The target was a bacterial RES domain-containing protein, possibly just one domain of it. Its binding site spanned a strand, a helix and the neighbouring loops, and the binder was an antibody Fv.

Target sequence: MNSSQHVYEIRPRKDRRGVDLISDALPFGRLWYVEPNAISNAVGYAKFRSRSHDAVIRIYDEAANVIETHEHAGDFREW

Starting design: VH: EVQLVESGGGLVKPGGSLKLSCAASGFTFSYYYMSWVRQTPEKRLEWVAMISPDGGDKYYPDSVKGRFTISRDNAKNTLYLQMSSLRSEDTAMYYCARLNPFLFLDYWGQGTLVTVSS VL: DIQMTQSPASQSASLGESVTITCLASQTIDEFLAWYQQKPGKSPQLLIYAANNLQDGVPSRFSGSGSGTKFSFKISSLQAEDFVSYYCQQAGQLPWTFGGGTKLEIK

Backbone model:
């Protein structure tokens, strides 16, 4: 069993200047995507970053409810 | 047309300090992660620093951590690099660069030369 | 830190030929690799991102391939302006690191 699923959270910033993309799969802390297109850019990068890994992307509203979930099955890298 | 113009380079002795500036125009500066990259006399490229759009998150390689500070003033559309405790190996052309949403360096300035010698 | 080993360091070729430059990563970087062109006296310019995607405005004679640890950059039908330097860069994890560069010279 492989437990290496990448988990992404997309949360609105309190200042309403965009969203934070948060994951242990990122090369550093968190990524701030500024409006406009903040959510679509964050989803795009998460899919790009984890396209060869199983991943789940959860989008939250200001009340911390999950409003959208994207699931992604990665390609296996074999010889 | 995206433009990035570095300034503030010069000759400095080991142990000295220098502050570089990068003036940005042609895009909404406060929307982008920004970076400094340097090129040594041997033509090696080295990443030096990165900063978030609001200036709150800063990242450095170990070679400059504790000696260099990246900062930005979004009201002036200007990126900065404060360098201290300079060493001869810090001699390089210093480039200001912008990151696209996938964290690739899509636009670079012309560079400003820093020479550290006795 | 991920080391990027770029080869060759220099290469001669004639107009109209094709050349291939390679980069090896010391550990997997999936597809997070960029290729840059640098003309003498100028800053680097992004040519290819994510291993095989051409940046807007880049001629189709440039291409990239690879994933994991082995990456190739190819120029087909060399033009006079292509005889400059090229660098790879990994964007998989910090610190970001560059290959040592390849200088392409006209024969």
């Amino acid at each position: 069993m492989n437990s290496s699923q990448h988990v992404y959270e997309i949360r609105p910033r309190k200042d309403r200047r965009g969203v934070d993309l948060i994951s242990d799969a990122l090369p550093f802390g968190r990524l701030w995507y500024v409006e406009p297109n903040a959510i679509s850019n964050a989803v795009g990068y998460a899919k790009f970053r984890s396209r060869s890994h199983d991943a789940v992307i959860r989008i939250y509203d200001e009340a911390a409810n999950v409003i959208e979930t994207h699931e992604h099955a990665g390609d296996f890298r074999e010889w | 047309e995206v433009q990035l113009v570095e300034s503030g380079g010069g000759l400095v002795k080991p142990g000295g300090s220098l502050k570089l500036s990068c003036a940005a125009s042609g895009f909404t500066f406060s929307y982008y992660y920004m970076s400094w990259v340097r090129q040594t006399p041997e033509k090696r490229l080295e990443w030096v620093a990165m900063i978030s759009p609001d200036g709150g998150d800063k990242y450095y390689p170990d070679s400059v951590k504790g000696r260099f500070t990246i900062s930005r003033d979004n009201a002036k559309n200007t990126l900065y690099l404060q360098m201290s405790s300079l060493r001869s190996e810090d001699t390089a052309m210093y480039y200001c660069a912008r990151l696209n949403p996938f964290l690739f360096l899509d636009y670079w300035g012309q560079g400003t030369l820093v020479t550290v010698s006795s | 830190d991920i080391q990027m080993t770029q080869s060759p360091a220099s290469q001669s070729a004639s107009l109209g030929e094709s050349v291939t430059i390679t980069c090896l990563a010391s550990q997997t970087i999936d597809e997070f690799l960029a290729w840059y062109q640098q003309k003498p006296g100028k800053s680097p310019q992004l040519l290819i991102y994510a291993a095989n995607n051409l940046q807007d405005g880049v001629p189709s004679r440039f291409s990239g391939s690879g994933s994991g640890t082995k990456f190739s950059f190819k120029i087909s039908s060399l033009q006079a302006e292509d005889f400059v330097s090229y660098y790879c860069q990994q964007a998989g994890q910090l610190p970001w690191t560059f290959g040592g560069g390849t200088k392409l010279e006209i024969k």

All structures and outcomes described here were predicted by computer, and none was measured in an experiment. The prefixes H: and L: mark the antibody's heavy and light chains, and unprefixed residues belong to the target. Numbering runs sequentially along each chain. Each design was made from the best one so far, called the parent.

## Design 1

Three swaps were combined: H:Tyr33His, H:Asp57Asn and H:Leu103Lys. H:Tyr33 had rested against Phe28 and Leu31 and hydrogen-bonded to the backbone of Arg30 and Trp32. H:Asp57 had grazed Arg30, and H:Leu103 had nestled among Phe28, Leu31 and Tyr45.

Applied to the parent, the swaps were predicted to disfavor binding strongly. No reliable complex emerged. Placing lysine's charge among hydrophobic residues was a plausible cause, though its effect was not isolated.

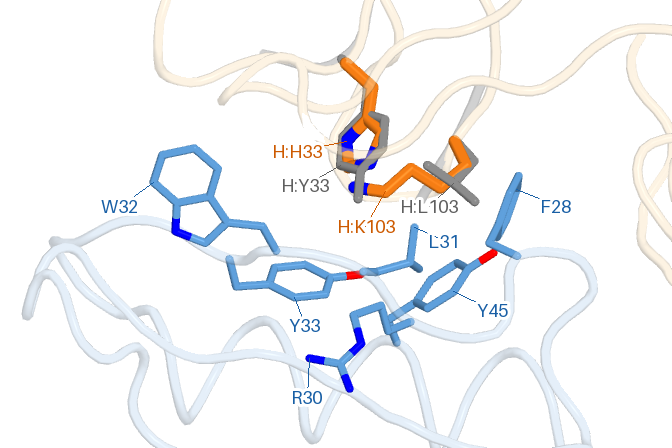
H:Leu103Lys and H:Tyr33His near Phe28, Leu31, Trp32 and Tyr45, with old side chains in gray, new ones in orange and target residues in blue. The close-ups each come from a single predicted structure, whose polar contacts are dashed; the description keeps to bonds found in a majority of the models.

## Design 2

The swaps were H:Pro53Leu, H:Phe102Leu, L:Glu31Lys and L:Leu94Phe. H:Pro53 had contacted Trp32 and Val34, H:Phe102 had lain against Tyr45 and Phe48, and L:Leu94 had met Phe28. L:Glu31 had only brushed Arg51, Ser52 and Arg77.

This variant was predicted to bind more tightly than the parent, and replaced it. H:Leu53 retained Trp32, H:Leu102 kept both aromatic partners, and L:Phe94 reached Pro27 as well as Phe28. L:Lys31 lay against Phe48 and the like-charged Arg51. Elsewhere, L:Phe32 gained Tyr45, L:Asp30 moved its hydrogen bond from His53 to Ser52, H:Met50 left Phe28, and H:Asp54 lost its salt bridge to Arg13. Broader light-chain packing may have outweighed the losses, but no single swap could be credited.

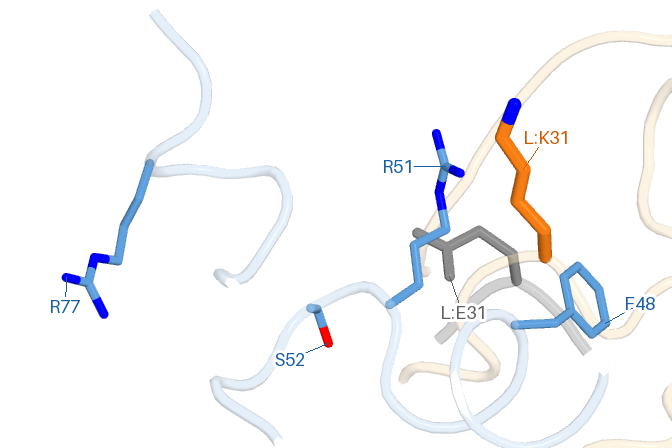
L:Glu31Lys with Phe48, Arg51, Ser52 and Arg77.

## Design 3

L:Phe32Asp replaced a ring that had pressed against Tyr45, Phe48 and Arg49.

Compared with the parent, this binder showed a large loss of predicted affinity and could not be placed reliably on the target. Aspartate might seem a good partner for Arg49, but a short, charged side chain probably could not replace the ring's nonpolar contact with the helix.

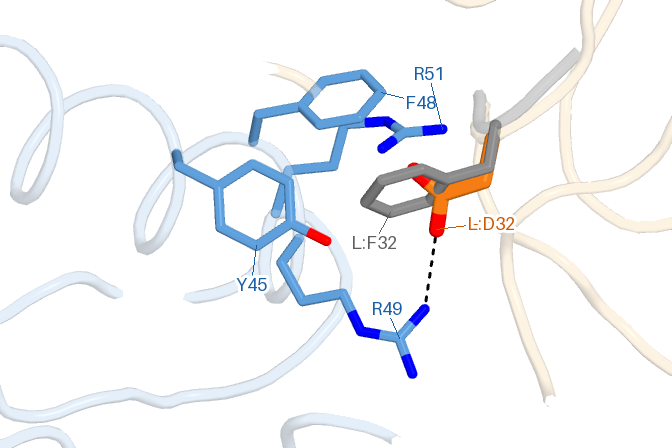
L:Phe32Asp with Tyr45, Phe48, Arg49 and Arg51.

## Design 4

H:Tyr31Met and H:Tyr33Ser accompanied the reversion H:Leu102Phe. H:Tyr31 had touched Val34, H:Tyr33 had met Leu31 and bonded to the Trp32 backbone, and H:Leu102 had contacted Tyr45 and Phe48.

With these swaps introduced, computed affinity fell sharply, leaving no dependable structure. Since phenylalanine had already occupied H:102 in the starting complex, suspicion fell more naturally on losing the H:Tyr33 ring and its hydrogen bond, although the swaps were not separated.

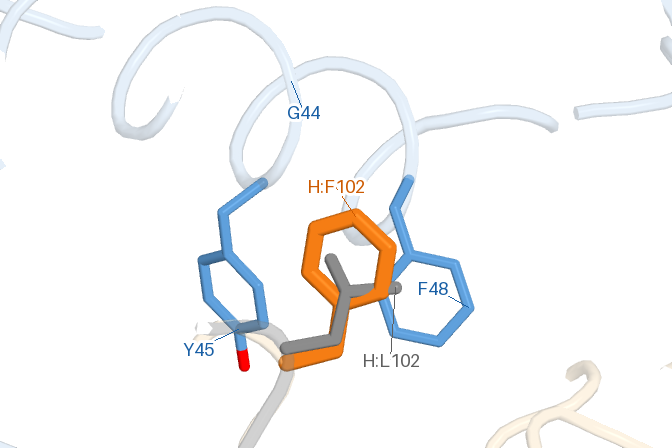
H:Leu102Phe beside Gly44, Tyr45 and Phe48.

## Design 5

This design combined H:Tyr31Leu, H:Leu53Val and L:Phe32Tyr. The old residues had touched, respectively, Val34, Trp32 and the helix residues Tyr45, Phe48 and Arg49.

In the model, the combination strongly disfavored binding. The geometry was too uncertain for contacts to explain why. Valine's shorter reach or tyrosine's added hydroxyl could have contributed.

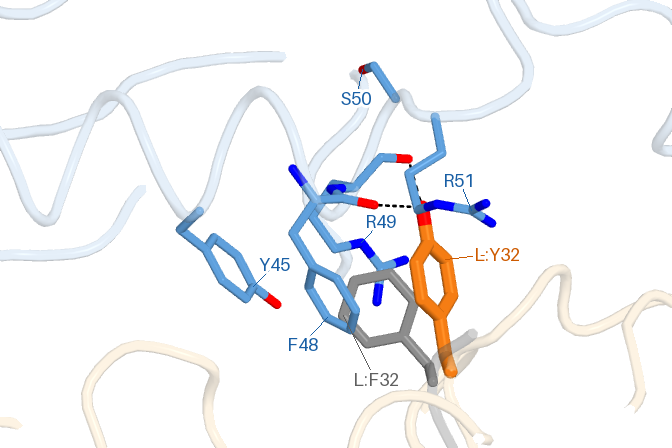
L:Phe32Tyr near Tyr45, Phe48 and Arg49.

## Design 6

H:Leu102Glu altered a residue in the third heavy-chain binding loop that had leaned on Tyr45 and Phe48.

The variant was expected to bind far less tightly than the parent, and no trustworthy arrangement was found. Burying a carboxylate against two aromatic rings would strip away its water without supplying a countercharge, which probably explained the loss.

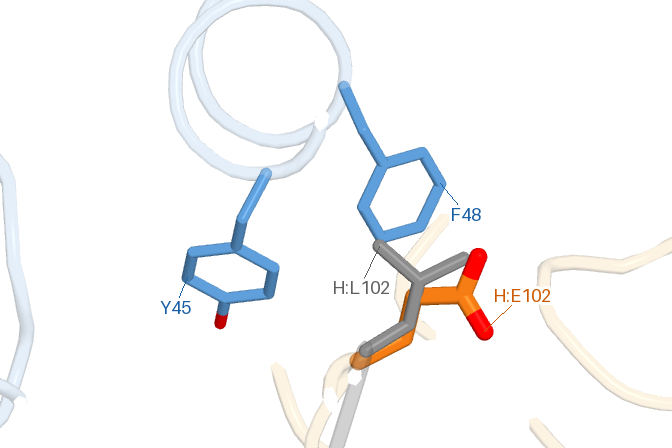
H:Leu102Glu with Tyr45 and Phe48.

## Design 7

The heavy chain received H:Tyr33Phe, H:Leu53Met, H:Pro101Ile and H:Leu102Gln. H:Tyr33 had engaged Leu31 and the Trp32 backbone, while H:Leu53 had rested on Trp32. The H:Pro101 backbone had hydrogen-bonded to the target's Tyr33, and H:Leu102 had touched Tyr45 and Phe48.

Relative to the parent, the binder showed a steep loss of modelled affinity, and its placement was uncertain. Removing the H:Tyr33 hydroxyl and putting a polar amide at H:102 were both possible causes.

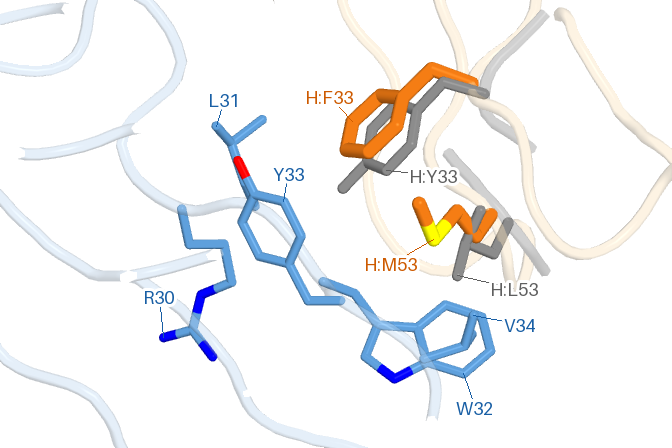
H:Tyr33Phe and H:Leu53Met near Leu31, Trp32 and Val34.

## Design 8

H:Tyr31Ser was paired with H:Leu103Ile. The tyrosine had covered Val34, and the leucine had sat among Phe28, Leu31 and Tyr45.

With the pair introduced, predicted affinity rose, and this design became the parent. H:Ser31 only skimmed Val34, while H:Ile103 kept leucine's partners. H:Met50 regained Phe28, and L:Asp30 settled against Arg51. Isoleucine may have fitted the hydrophobic patch better, though either swap could have been responsible. A ring at H:31 appeared dispensable.

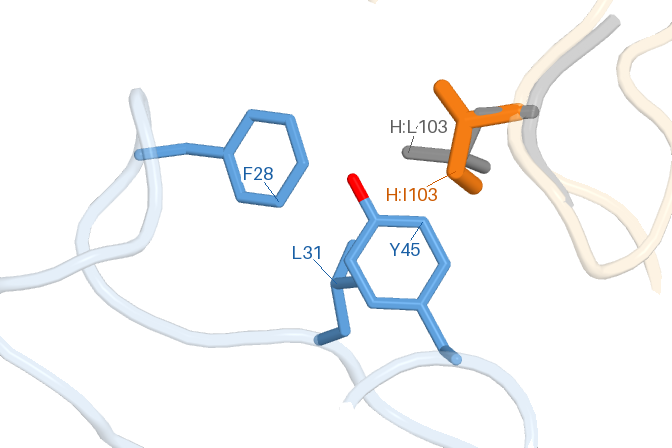
H:Leu103Ile with Phe28, Leu31 and Tyr45.

## Design 9

H:Pro101Tyr replaced a proline that had touched Asn41 and bonded through its backbone to the target's Tyr33.

Applied to the parent, the swap was computed to disfavor binding strongly. The new residue nevertheless kept both interactions and also lay against Tyr33. Hydrogen bonds appeared elsewhere, but L:Lys31 lost Phe48 and L:Phe32 lost Tyr45. Compact, rigid proline may have held the loop in a shape that suited both chains.

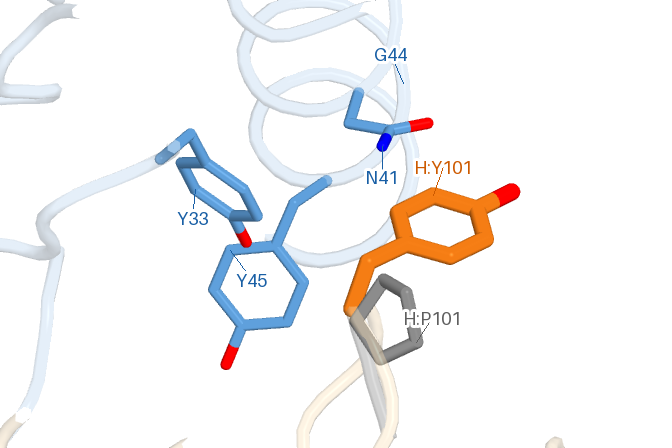
H:Pro101Tyr with the target's Tyr33, Asn41, Gly44 and Tyr45.

## Design 10

H:Leu53Ile exchanged a side chain resting on Trp32 for its isomer.

This variant was predicted to bind less tightly than the parent. Isoleucine still met Trp32, so the contacts did not explain the decline. Branching closer to the backbone may have made the fit less comfortable.

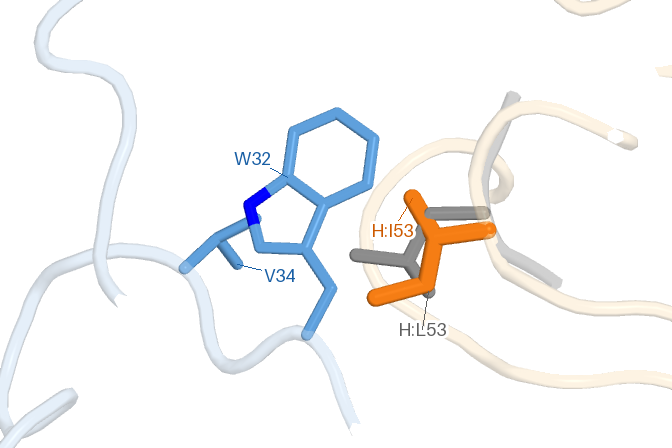
H:Leu53Ile beside Trp32 and Val34.

## Design 11

H:Tyr59Phe removed a hydroxyl from a ring touching Phe28, while L:Phe32Tyr added one to the ring touching Tyr45, Phe48 and Arg49.

Against the parent, the binder showed a large loss of computed affinity. H:Phe59 stayed on Phe28. L:Tyr32 kept Phe48 and Arg49 and formed hydrogen bonds to both, but lost Tyr45, and L:Lys31 left Phe48. The new bonds perhaps failed to repay the disturbed packing. Design 5 was consistent with this reading, although neither design isolated L:Phe32Tyr.

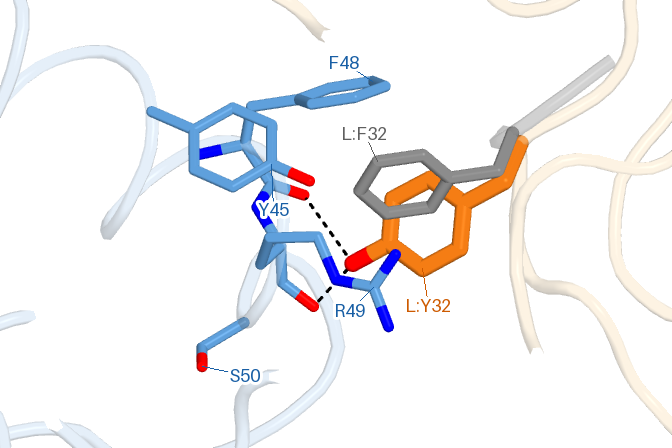
L:Phe32Tyr with Tyr45, Phe48, Arg49 and Ser50.

## Design 12

The swaps were H:Leu53Pro, H:Pro101Ser, H:Leu102Tyr and L:Phe32Glu. H:Leu53 had contacted Trp32, and H:Pro101 the target's Tyr33 and Asn41. H:Leu102 and L:Phe32 had shared Tyr45 and Phe48, with L:Phe32 also reaching Arg49.

With all four introduced, modelled affinity fell steeply. The swapped heavy-chain positions kept their partners except Asn41. L:Glu32 formed a salt bridge to Arg49 but abandoned both rings, and H:Phe104 also lost Phe48. H:Asp54 regained its bridge to Arg13 while approaching the like-charged Asp15. Among these many changes, charge pairing seemed a poor substitute for covering the helix.

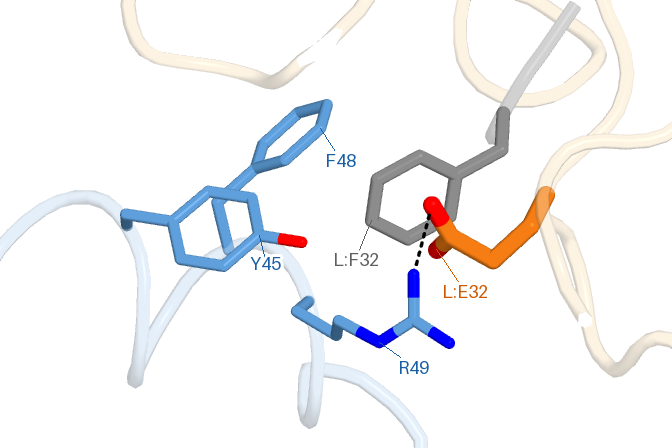
L:Phe32Glu with Tyr45, Phe48 and Arg49.

## Design 13

H:Asp57Glu lengthened an acidic side chain that had made only glancing contact with Arg30.

The swap was predicted to favor binding and was carried forward. H:Glu57 lay against Gly29 and hydrogen-bonded to the backbone of Gly29 and Arg30. The extra methylene probably brought the carboxylate within reach of this target loop.

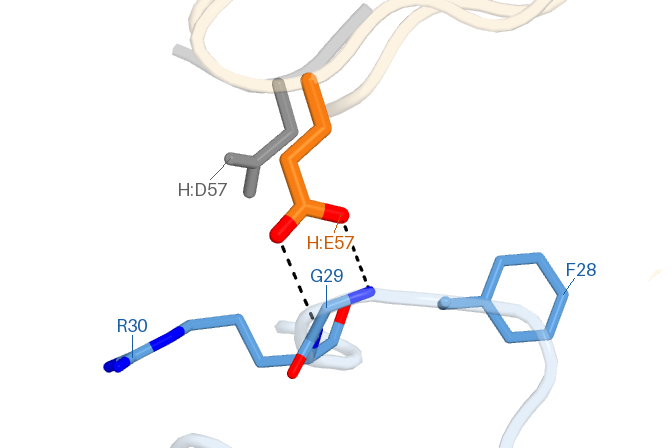
H:Asp57Glu near Phe28, Gly29 and Arg30.

## Design 14

H:Glu57Arg, H:Ile103Thr and L:Gly92Val came together. The glutamate had bonded to the Gly29 and Arg30 backbone, the isoleucine had contacted Phe28, Leu31 and Tyr45, and the glycine backbone had bonded to Arg49.

The variant was expected to bind much less tightly than the parent. H:Arg57 lost the backbone bonds and lay against the similarly positive Arg30. H:Thr103 no longer reached Leu31, whereas L:Val92 preserved its bond. Charge repulsion and poorer hydrophobic filling were both likely contributors.

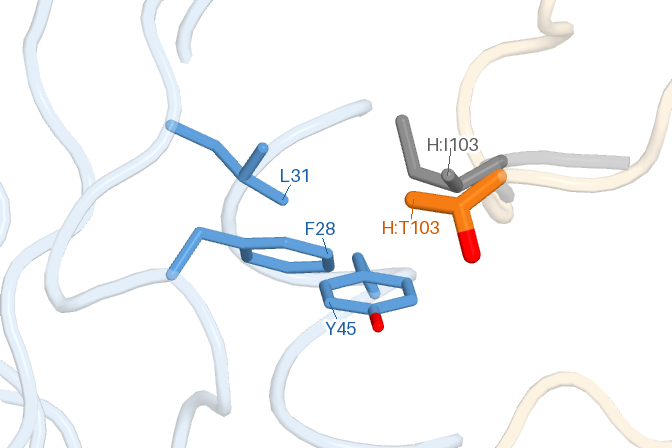
H:Ile103Thr with Phe28, Leu31 and Tyr45.

## Design 15

H:Tyr59His was combined with L:Asp30Glu. The tyrosine had touched Phe28 and bonded to the Gly29 backbone, while the aspartate had touched Arg51 and bonded to Ser52.

The binder showed essentially no change in predicted affinity, so the parent was retained. Both new residues merely grazed the target, and H:Glu57 no longer packed against Gly29. These losses did not account for the neutral outcome, which suggested that the contacts had contributed little net energy.

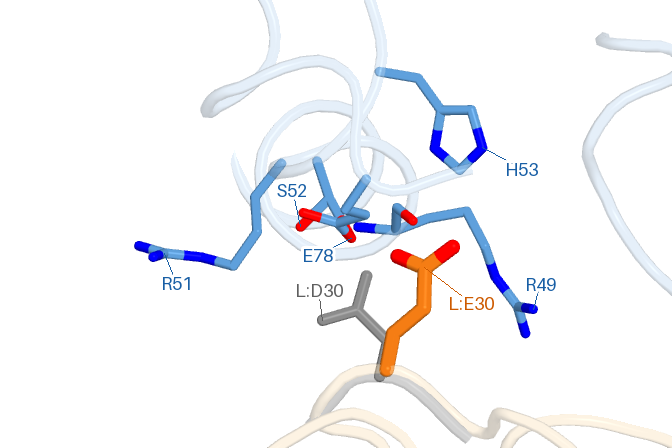
L:Asp30Glu near Arg49, Arg51, Ser52 and His53.

## Design 16

The swaps were H:Ser52Asn, L:Gly92Phe and L:Gln93Asn. Of the old residues, only L:Gly92 had made a consistent contact, its backbone bond to Arg49.

With these introduced, computed affinity rose, and the swaps were kept. L:Phe92 preserved the bond and packed against Arg49, to which L:Asn93 added a hydrogen bond. H:Asn52 just brushed Trp32, and H:Tyr33 gained packing there. Fuller engagement of Arg49 was a plausible explanation, since aromatic rings pair well with arginine, but the individual contributions remained unknown.

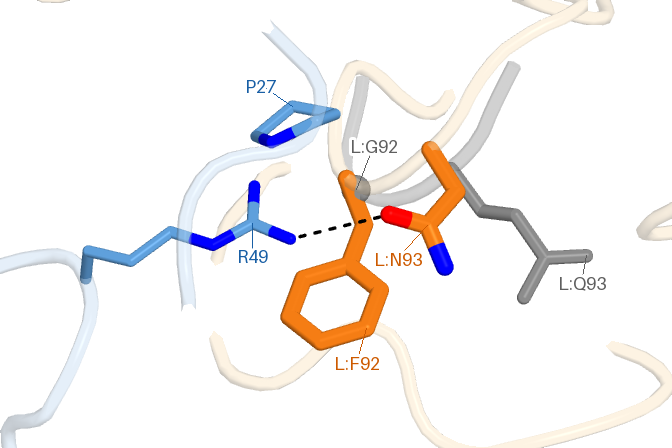
L:Gly92Phe and L:Gln93Asn with Pro27 and Arg49.

## The resulting binder

Design 16 was the best overall, with a confidently modelled interface and far better predicted binding than the start. It carried the swaps from designs 2, 8, 13 and 16.

Final sequence: VH: EVQLVESGGGLVKPGGSLKLSCAASGFTFSSYYMSWVRQTPEKRLEWVAMINLDGGEKYYPDSVKGRFTISRDNAKNTLYLQMSSLRSEDTAMYYCARLNPLIFLDYWGQGTLVTVSS VL: DIQMTQSPASQSASLGESVTITCLASQTIDKFLAWYQQKPGKSPQLLIYAANNLQDGVPSRFSGSGSGTKFSFKISSLQAEDFVSYYCQQAFNFPWTFGGGTKLEIK

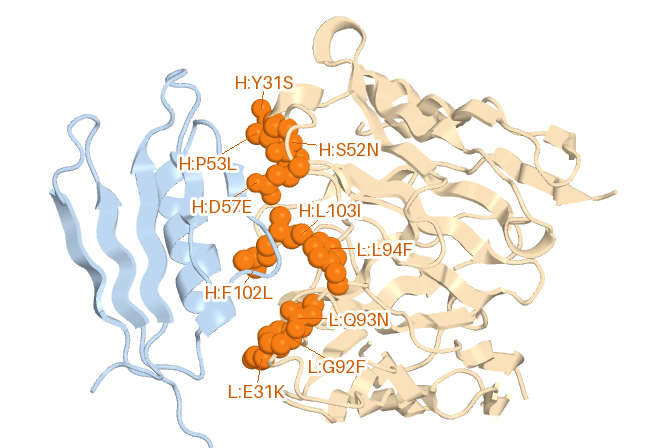
The whole final complex, with the target in pale blue, the binder in pale orange and side chains that differ from the start as orange spheres.

The predictions favored nonpolar cover for the target's helix and the adjacent hydrophobic patch. L:Phe32 and H:Leu102 lay on Tyr45 and Phe48, supported at Phe48 by H:Phe104. H:Ile103 bridged Tyr45, Leu31 and Phe28, while H:Met50, H:Tyr59 and L:Phe94 also met Phe28. Along the strand, the favored designs used H:Tyr33 and H:Leu53 against Trp32, and proline at H:101 beside the target's Tyr33. Polar groups suited the margins, with glutamate at H:57 reaching the Gly29 and Arg30 backbone, and L:Asn93 joining the aromatic L:Phe92 at Arg49.

Single swaps argued against acidic residues at L:32 and H:102, tyrosine at H:101 and isoleucine at H:53. Combined swaps cautioned, less decisively, against replacing H:Tyr33, making H:103 polar, reversing the charge at H:57 or adding a hydroxyl at L:32. Overall, the predictions favored new polar contacts when the packing around Tyr45 and Phe48 stayed intact.